# A minibinder against the helical face of a Metanogen output domain

The surface covered by this binder was a largely hydrophobic stretch of helices, with a loop and several charged residues along its edges. It belongs to the Metanogen output domain-containing protein from Chloroflexota bacterium.

Target sequence: MAELNIPKVELQEAIQLALATWGQMCDASFQALADRFGAEEAIEILRPHLEKVGEPAPIFAEMMGITGNDATTIASLFCLYEQEVLKVEGKVTEASPDRVVKESYQCPFQSLSPGFCQAFTLVAEGMGKAINPEYKITTTKMMTAGDSHCEWIIEKK

The 67-residue minibinder laid two helices across this surface.

Starting sequence: MDPELKKLFKKNASIVKALKKLVEKHIDEHIENSDDKNSKYDKFAIYFMIHLLKDFSDFLEELIKED

A model of the two together, with the target as the first chain:
């Protein structure tokens, strides 16, 4: 009987495999829904999941010692997600309690469908709402749309 | 629901559940080998991934139950 050789996976490799697999499965689900119902309806069907991913943001902020409820608070948590989960380098180009502008220089999902960046924006919107619904997060530049980098703005509504 | 769509979601939910268990295994190992400063950031990433995978598999299963 042949034995399978299953290599040991280090923690960071497991996180990256999990992230890539989720991205592929979520993108495949989006594409299947969009093929049948159109892209706008596919996004609305996925919205409950994507927004719910962001709901525990206050718990994660507390875990990491991030306090407050303004644009800098939301941006600090988002930077940790980029740094520790997505492995995305970036630069904050504007920072105040009312507004943060952030550039991001990699897109771990760049090979997936163009709709996936929109899906990721819904996650960020959920995080922002969970911390303080007076703020919104918008994506103003996307590498999947041909920009040289991604850009996010967190600002008071 | 369209049978092909239901089949896709069932397959994806099963894969995501297996992946969630793999990530959960690393929680136990990480806790046992915990180092105060660095383990905090690793726990942050692990717990977020578990939340992401659990919510996705639950969501797909809810969609499958449609008719």
């Amino acid at each position: 009987m042949a034995e399978l050789n299953i290599p040991k996976v280090e923690l960071q490799e497991a996180i990256q495999l999990a992230l890539a697999t989720w991205g592929q499965m979520c993108d495949a689900s989006f594409q299947a829904l969009a093929d049948r119902f159109g892209a706008e309806e596919a996004i609305e069907i996925l919205r409950p999941h994507l927004e719910k991913v962001g709901e525990p943001a206050p718990i994660f902020a507390e875990m990491m010692g991030i306090t407050g409820n303004d644009a800098t608070t939301i941006a600090s948590l988002f930077c940790l997600y980029e740094q520790e989960v997505l492995k995305v380098e970036g630069k904050v180009t504007e920072a105040s309690p009312d507004r943060v502008v952030k550039e991001s220089y990699q897109c771990p999902f760049q090979s997936l469908s163009p709709g996936f960046c929109q899906a990721f924006t819904l996650v960020a919107e959920g995080m922002g709402k969970a911390i303080n619904p007076e703020y919104k997060i918008t994506t103003t530049k996307m590498m999947t749309a041909g920009d040289s980098h991604c850009e996010w703005i967190i600002e008071k509504k | 629901m369209d049978p092909e769509l239901k089949k896709l979601f069932k397959k994806n939910a099963s894969i995501v559940k297996a992946l969630k268990k793999l990530v959960e295994k690393h929680i136990d190992e990480h806790i046992e080998n915990s180092d105060d400063k660095n383990s905090k950031y690793d726990k942050f990433a692990i717990y977020f991934m578990i939340h992401l995978l659990k919510d996705f598999s639950d969501f797909l299963e809810e969609l499958i139950k449609e008719d």

All structures and binding outcomes here were computed, and none was measured experimentally. Each trial mutated the incumbent, meaning the best binder so far, and was compared with it.

## The hydrophobic face and its edges

In trial 1, introducing F48R/M49L decreased predicted affinity. Binder F48 had sat among target V53, F60, Y81 and V85. Arginine hydrogen-bonded to the backbone of target V53 but lost V85, while binder L49 traded target A18 for I15. Placing a charge in such nonpolar surroundings was a plausible cost, and the starting design remained the incumbent.

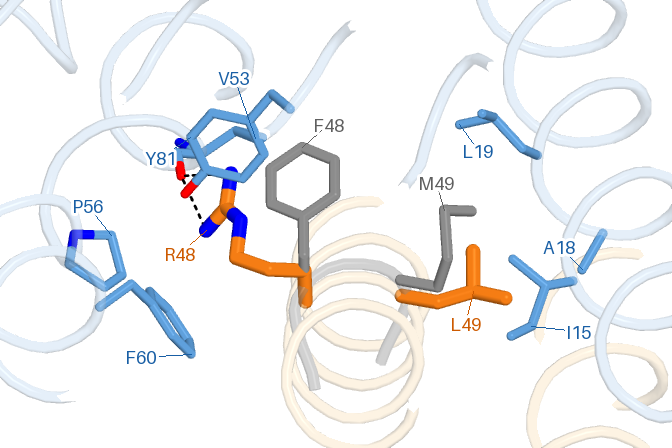
F48R/M49L near target I15, L19, V53 and Y81, with old side chains gray, new ones orange and target residues blue. The close-ups each come from a single predicted structure, whose polar contacts are dashed; the text goes by what most predictions agree on, which may be fewer bonds.

Trial 2 tested L5W/L52W, and the computed verdict was a large loss. Binder L5 had touched target A32 and R36, and binder L52 had rested against target W22 and V53. The variant could not be placed reliably, perhaps because tryptophan was too bulky for one or both sites.

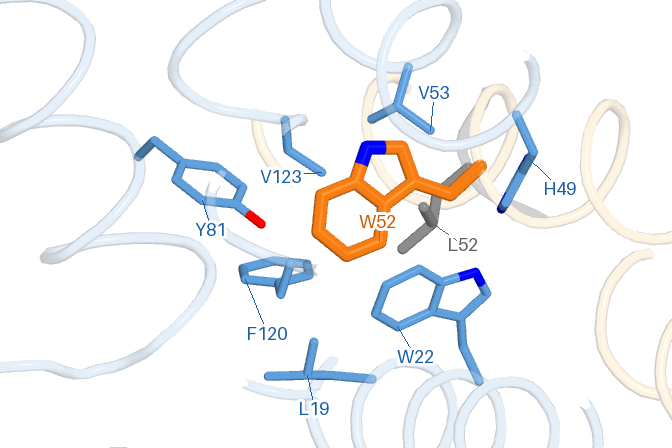
L52W beside target W22, V53 and Y81.

After L5W/F56A in trial 3, the binder was predicted to bind far more loosely. Its position was again uncertain. Alanine removed a ring that had spanned target W22, M25, C26 and H49, probably leaving a gap, although L5W was common to this trial and the previous one and could also have been responsible.

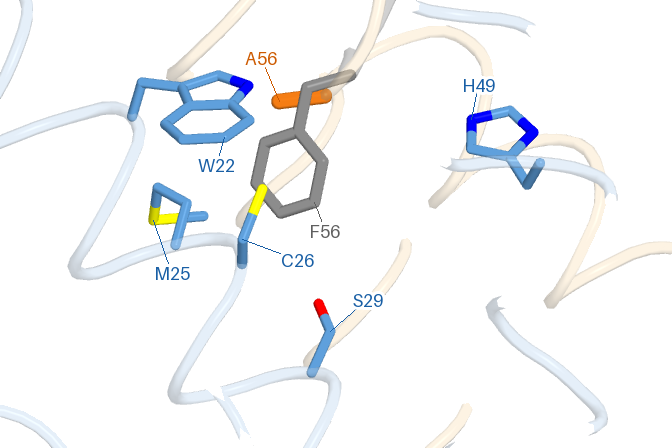
F56A facing target W22, M25, C26 and H49.

The D42Y/F59L variant of trial 4 was expected to bind much more weakly than the incumbent. Binder residue 42 stayed against target L11, while L59 kept target L46 and H49 but exchanged I45 for L50. Hydrogen bonds from binder H26 and H51 to the backbone of target V9 and K52 also disappeared, suggesting a wider shift in fit.

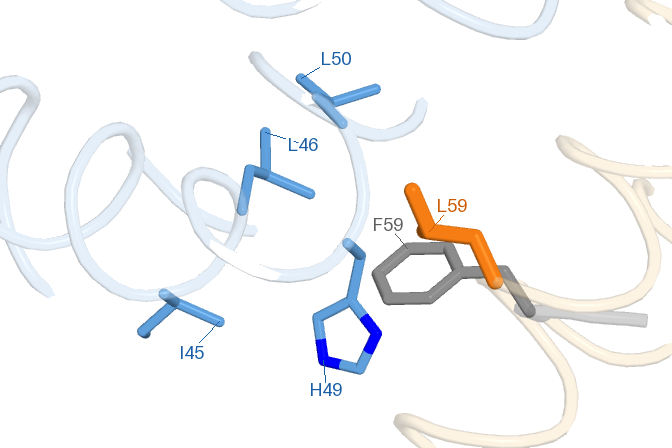
F59L among target I45, L46, H49 and L50.

## The patch around target P56 and F60

Per the model, Y47F/H51F in trial 5 moved binding upward, and this variant became the incumbent. Binder F47 retained target F60 and M63. Binder F51 gave up histidine's backbone hydrogen bonds and lay against target K52, V53 and P56. A nonpolar ring may have suited this patch better than a polar one, though the pair did not separate the two mutations.

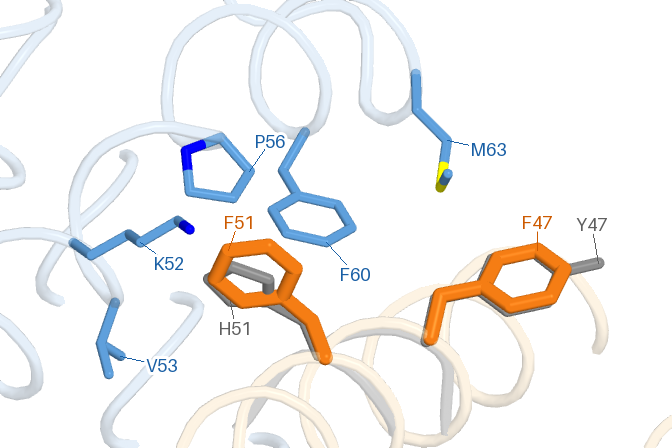
Y47F/H51F against target K52, V53, P56, F60 and M63.

## Along the target helix bearing W22

Introducing E29D/F56L in trial 6 sharply decreased predicted affinity. Binder E29 had only grazed target K8, and aspartate found no lasting partner. Binder L56 kept target W22, M25 and C26 but lost H49, and the salt bridge from binder D55 to target K52 broke. Leucine, though hydrophobic, may have filled the ring's space poorly.

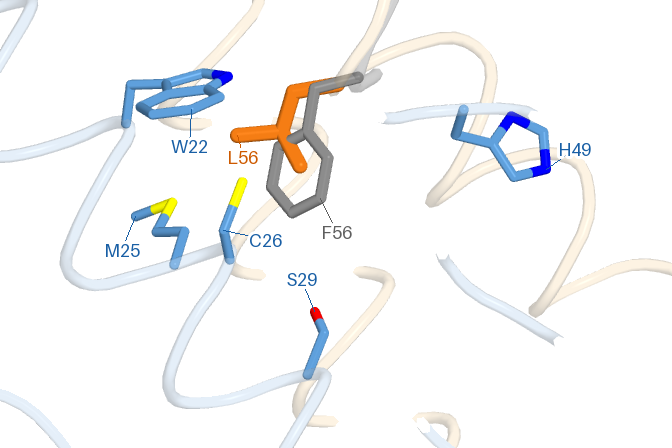
F56L near target W22, M25, C26 and H49.

For F9N/L60M in trial 7, the modelled verdict was a heavy loss. Binder F9 had covered target S29 and L33, whereas binder L60 had only brushed S29. No dependable complex emerged, so the cost of swapping a broad ring for a small polar amide could only be inferred.

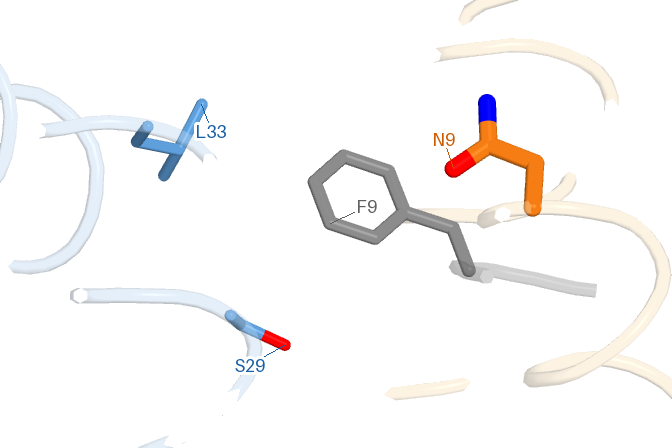
F9N near target S29 and L33, with the variant laid onto the earlier design's pose.

After L19T/M49F in trial 8, predicted binding was much looser. Binder L19 had reached target L17, A18 and T21, but the shorter threonine reached only T21. Binder F49 kept methionine's partners, target I15, A18 and L19. Lost coverage at the first site or crowding at the second could have explained the result.

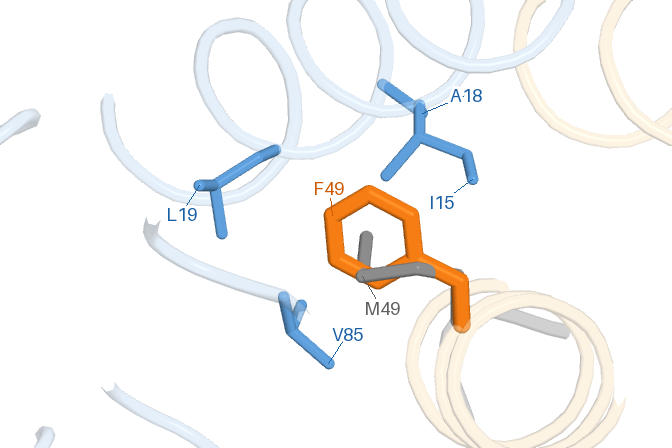
M49F beside target I15, A18, L19 and V85.

## The surface around target M64 and E84

Trial 9's Y41V/L53S variant was expected to bind far more weakly than the incumbent, and its placement was unresolved. Valine was probably too short to bridge target M64, L80 and E84 as tyrosine had. Binder L53 had scarcely met target A18 and W22, but serine there might have destabilized the binder's own helix.

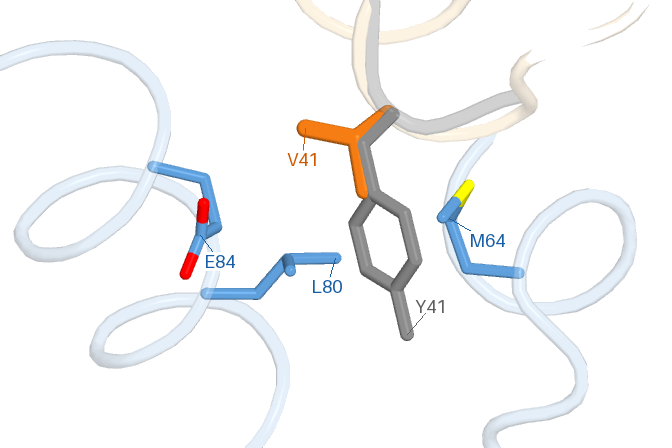
Y41V facing target M64, L80 and E84.

In trial 10, A45T/F47Q moved modelled binding downward. Binder residue 45 shifted from target I15 to E84 and V85, while Q47 kept target F60 but lost M63. Glutamine may have been a poor match for that nonpolar patch, and threonine is also less comfortable in a helix than alanine.

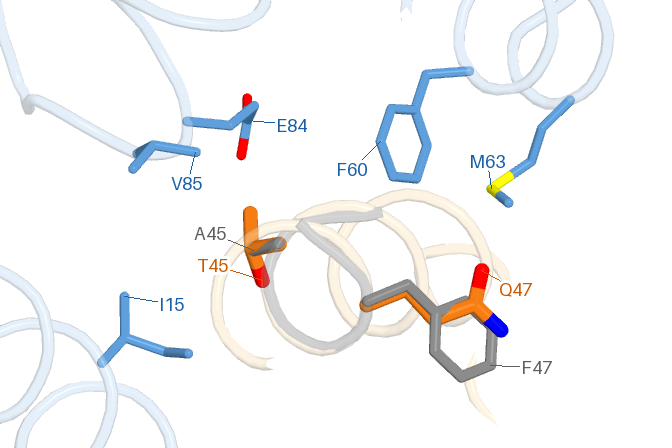
A45T/F47Q with target I15, F60, M63, E84 and V85.

## Around target W22 and M25

Introducing L52F/F56I in trial 11 greatly decreased predicted affinity and left no trustworthy bound structure. Both original binder residues had touched target W22. The pair still comprised one aromatic and one aliphatic side chain, which suggested that shape at each position mattered beyond overall hydrophobicity.

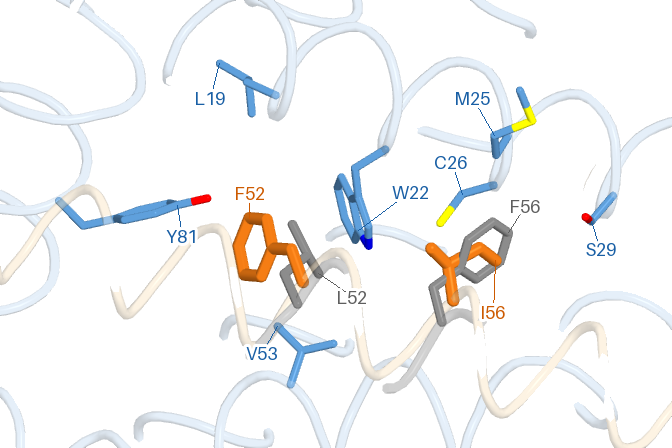
L52F/F56I around target W22, M25, C26 and V53.

Trial 12 tested N12Y/L63M, and the computed verdict was a gain, making it the incumbent. Binder Y12 kept target M25 and extended to A28, while binder M63 met target I45 as leucine had. The ring's added coverage was a plausible, unisolated cause. The salt bridge from binder D55 to target K52 vanished here too, so it appeared dispensable.

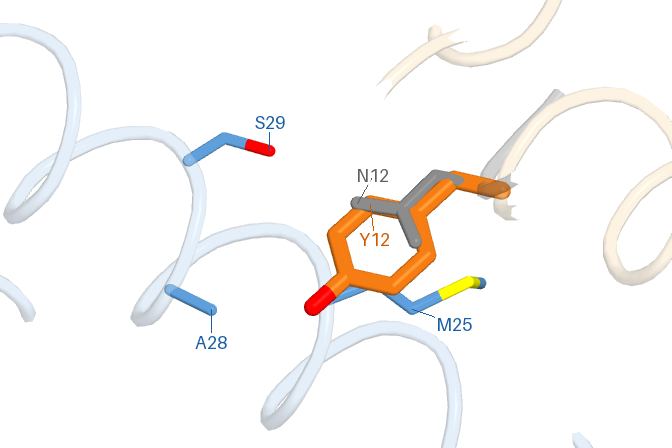
N12Y beside target M25, A28 and S29.

## The perimeter of the interface

After M1F/F47Y in trial 13, the binder was predicted to bind about as before, and the incumbent stayed. Binder F1 found target L33 and F37, where methionine had lacked a regular partner, and either ring at binder position 47 touched target F60. The added contacts brought no evident net benefit.

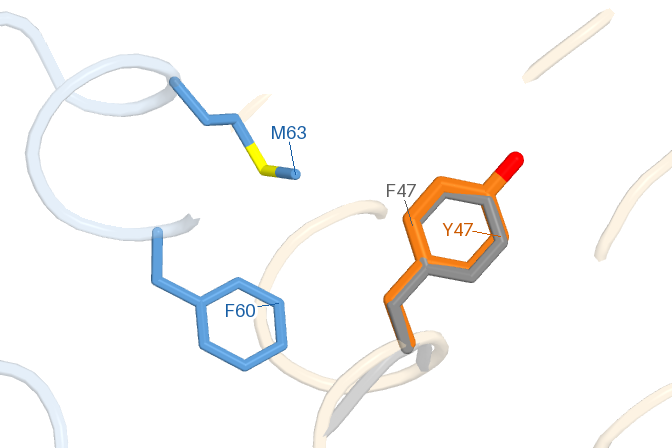
F47Y next to target F60 and M63.

The K40R/F59L variant of trial 14 was expected to show much weaker binding. Binder residue 40 still met target M64, and residue 59 still met target L46 and H49, so local contacts explained little. As in trial 4, binder F48 lost target V53. The repetition cast suspicion on F59L, although it was never tested alone.

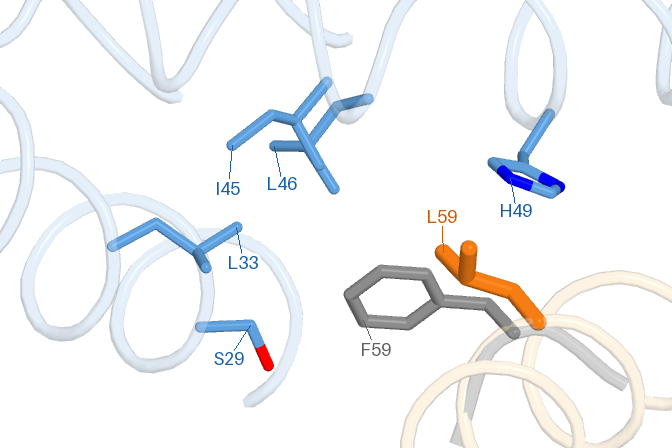
F59L near target L33, I45, L46 and H49.

Per the model, F9H/M63F in trial 15 sent binding steeply downward, with no reliable arrangement of the complex. Histidine made the binder's contact with target S29 and L33 more polar in character, while phenylalanine brought rigid bulk to the position that had faced target I45. Either could have spoiled the fit.

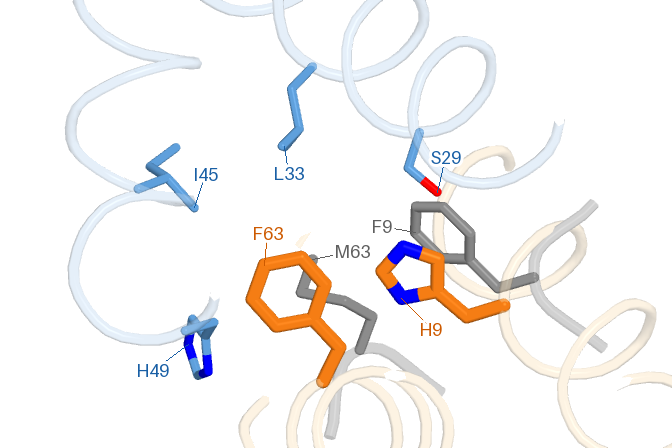
F9H/M63F with target S29, L33, I45 and H49.

Introducing F9L/D55P in trial 16 lowered predicted affinity by a wide margin. Binder L9 kept target S29 but lost L33, and binder P55 kept target V53 but lost H49. Proline lacks the backbone hydrogen that a helix needs, so it may also have distorted the binder's second helix.

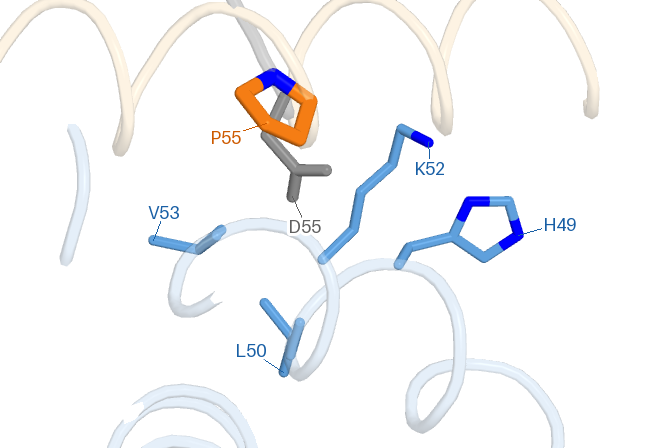
D55P beside target H49, K52 and V53.

For I15V/A45S in trial 17, the computed verdict was roughly neutral, and neither mutation was kept. Binder V15 preserved the contact with target M25. Binder S45 settled against target I15, where alanine had only skimmed target I15, E84 and V85. Both small changes appeared tolerated.

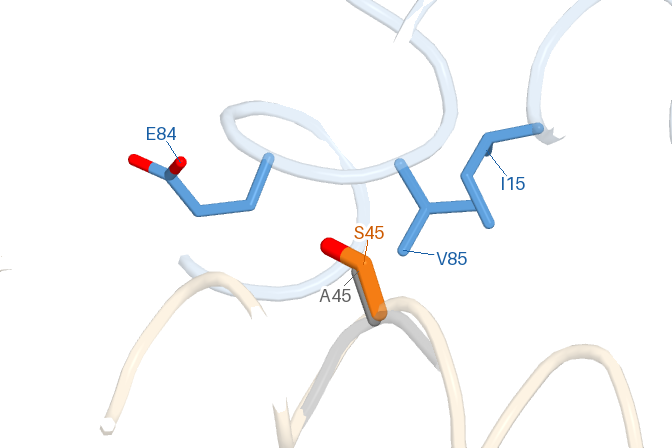
A45S near target I15, E84 and V85.

## The whole interface

The best design was that of trial 12, carrying N12Y/Y47F/H51F/L63M. It was predicted to bind far better than the start, with a confidently modelled interface.

Final sequence: MDPELKKLFKKYASIVKALKKLVEKHIDEHIENSDDKNSKYDKFAIFFMIFLLKDFSDFLEEMIKED

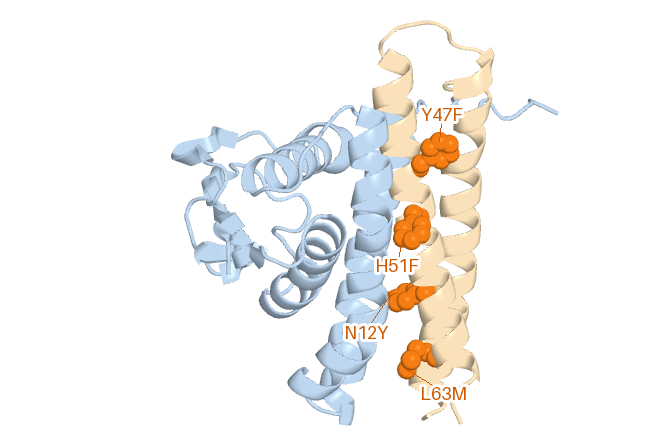
The final complex, with the target pale blue, the binder pale orange and side chains changed from the start as orange spheres.

The predictions favored a closely fitted hydrophobic face on the binder's second helix: F48 against target V53, F60 and Y81, L52 and F56 around target W22, and F59 against target L46 and H49. Binder Y41 and the unmutated F44 covered the region of target M64 and L80. On the first helix, they favored F9 against target S29 and L33, and L19 against target A18 and T21. Every variant replacing binder F9, L52, F56 or F59 fared far worse, though mutations always came in pairs and individual roles remained inferences.

Around that core, the predictions favored phenylalanine at binder position 51, either phenylalanine or tyrosine at 47, and Y12 together with M63. They disfavored variants with a charge at 48, larger rings in place of L52, smaller or more polar replacements for the main aromatic residues, or proline within the second helix.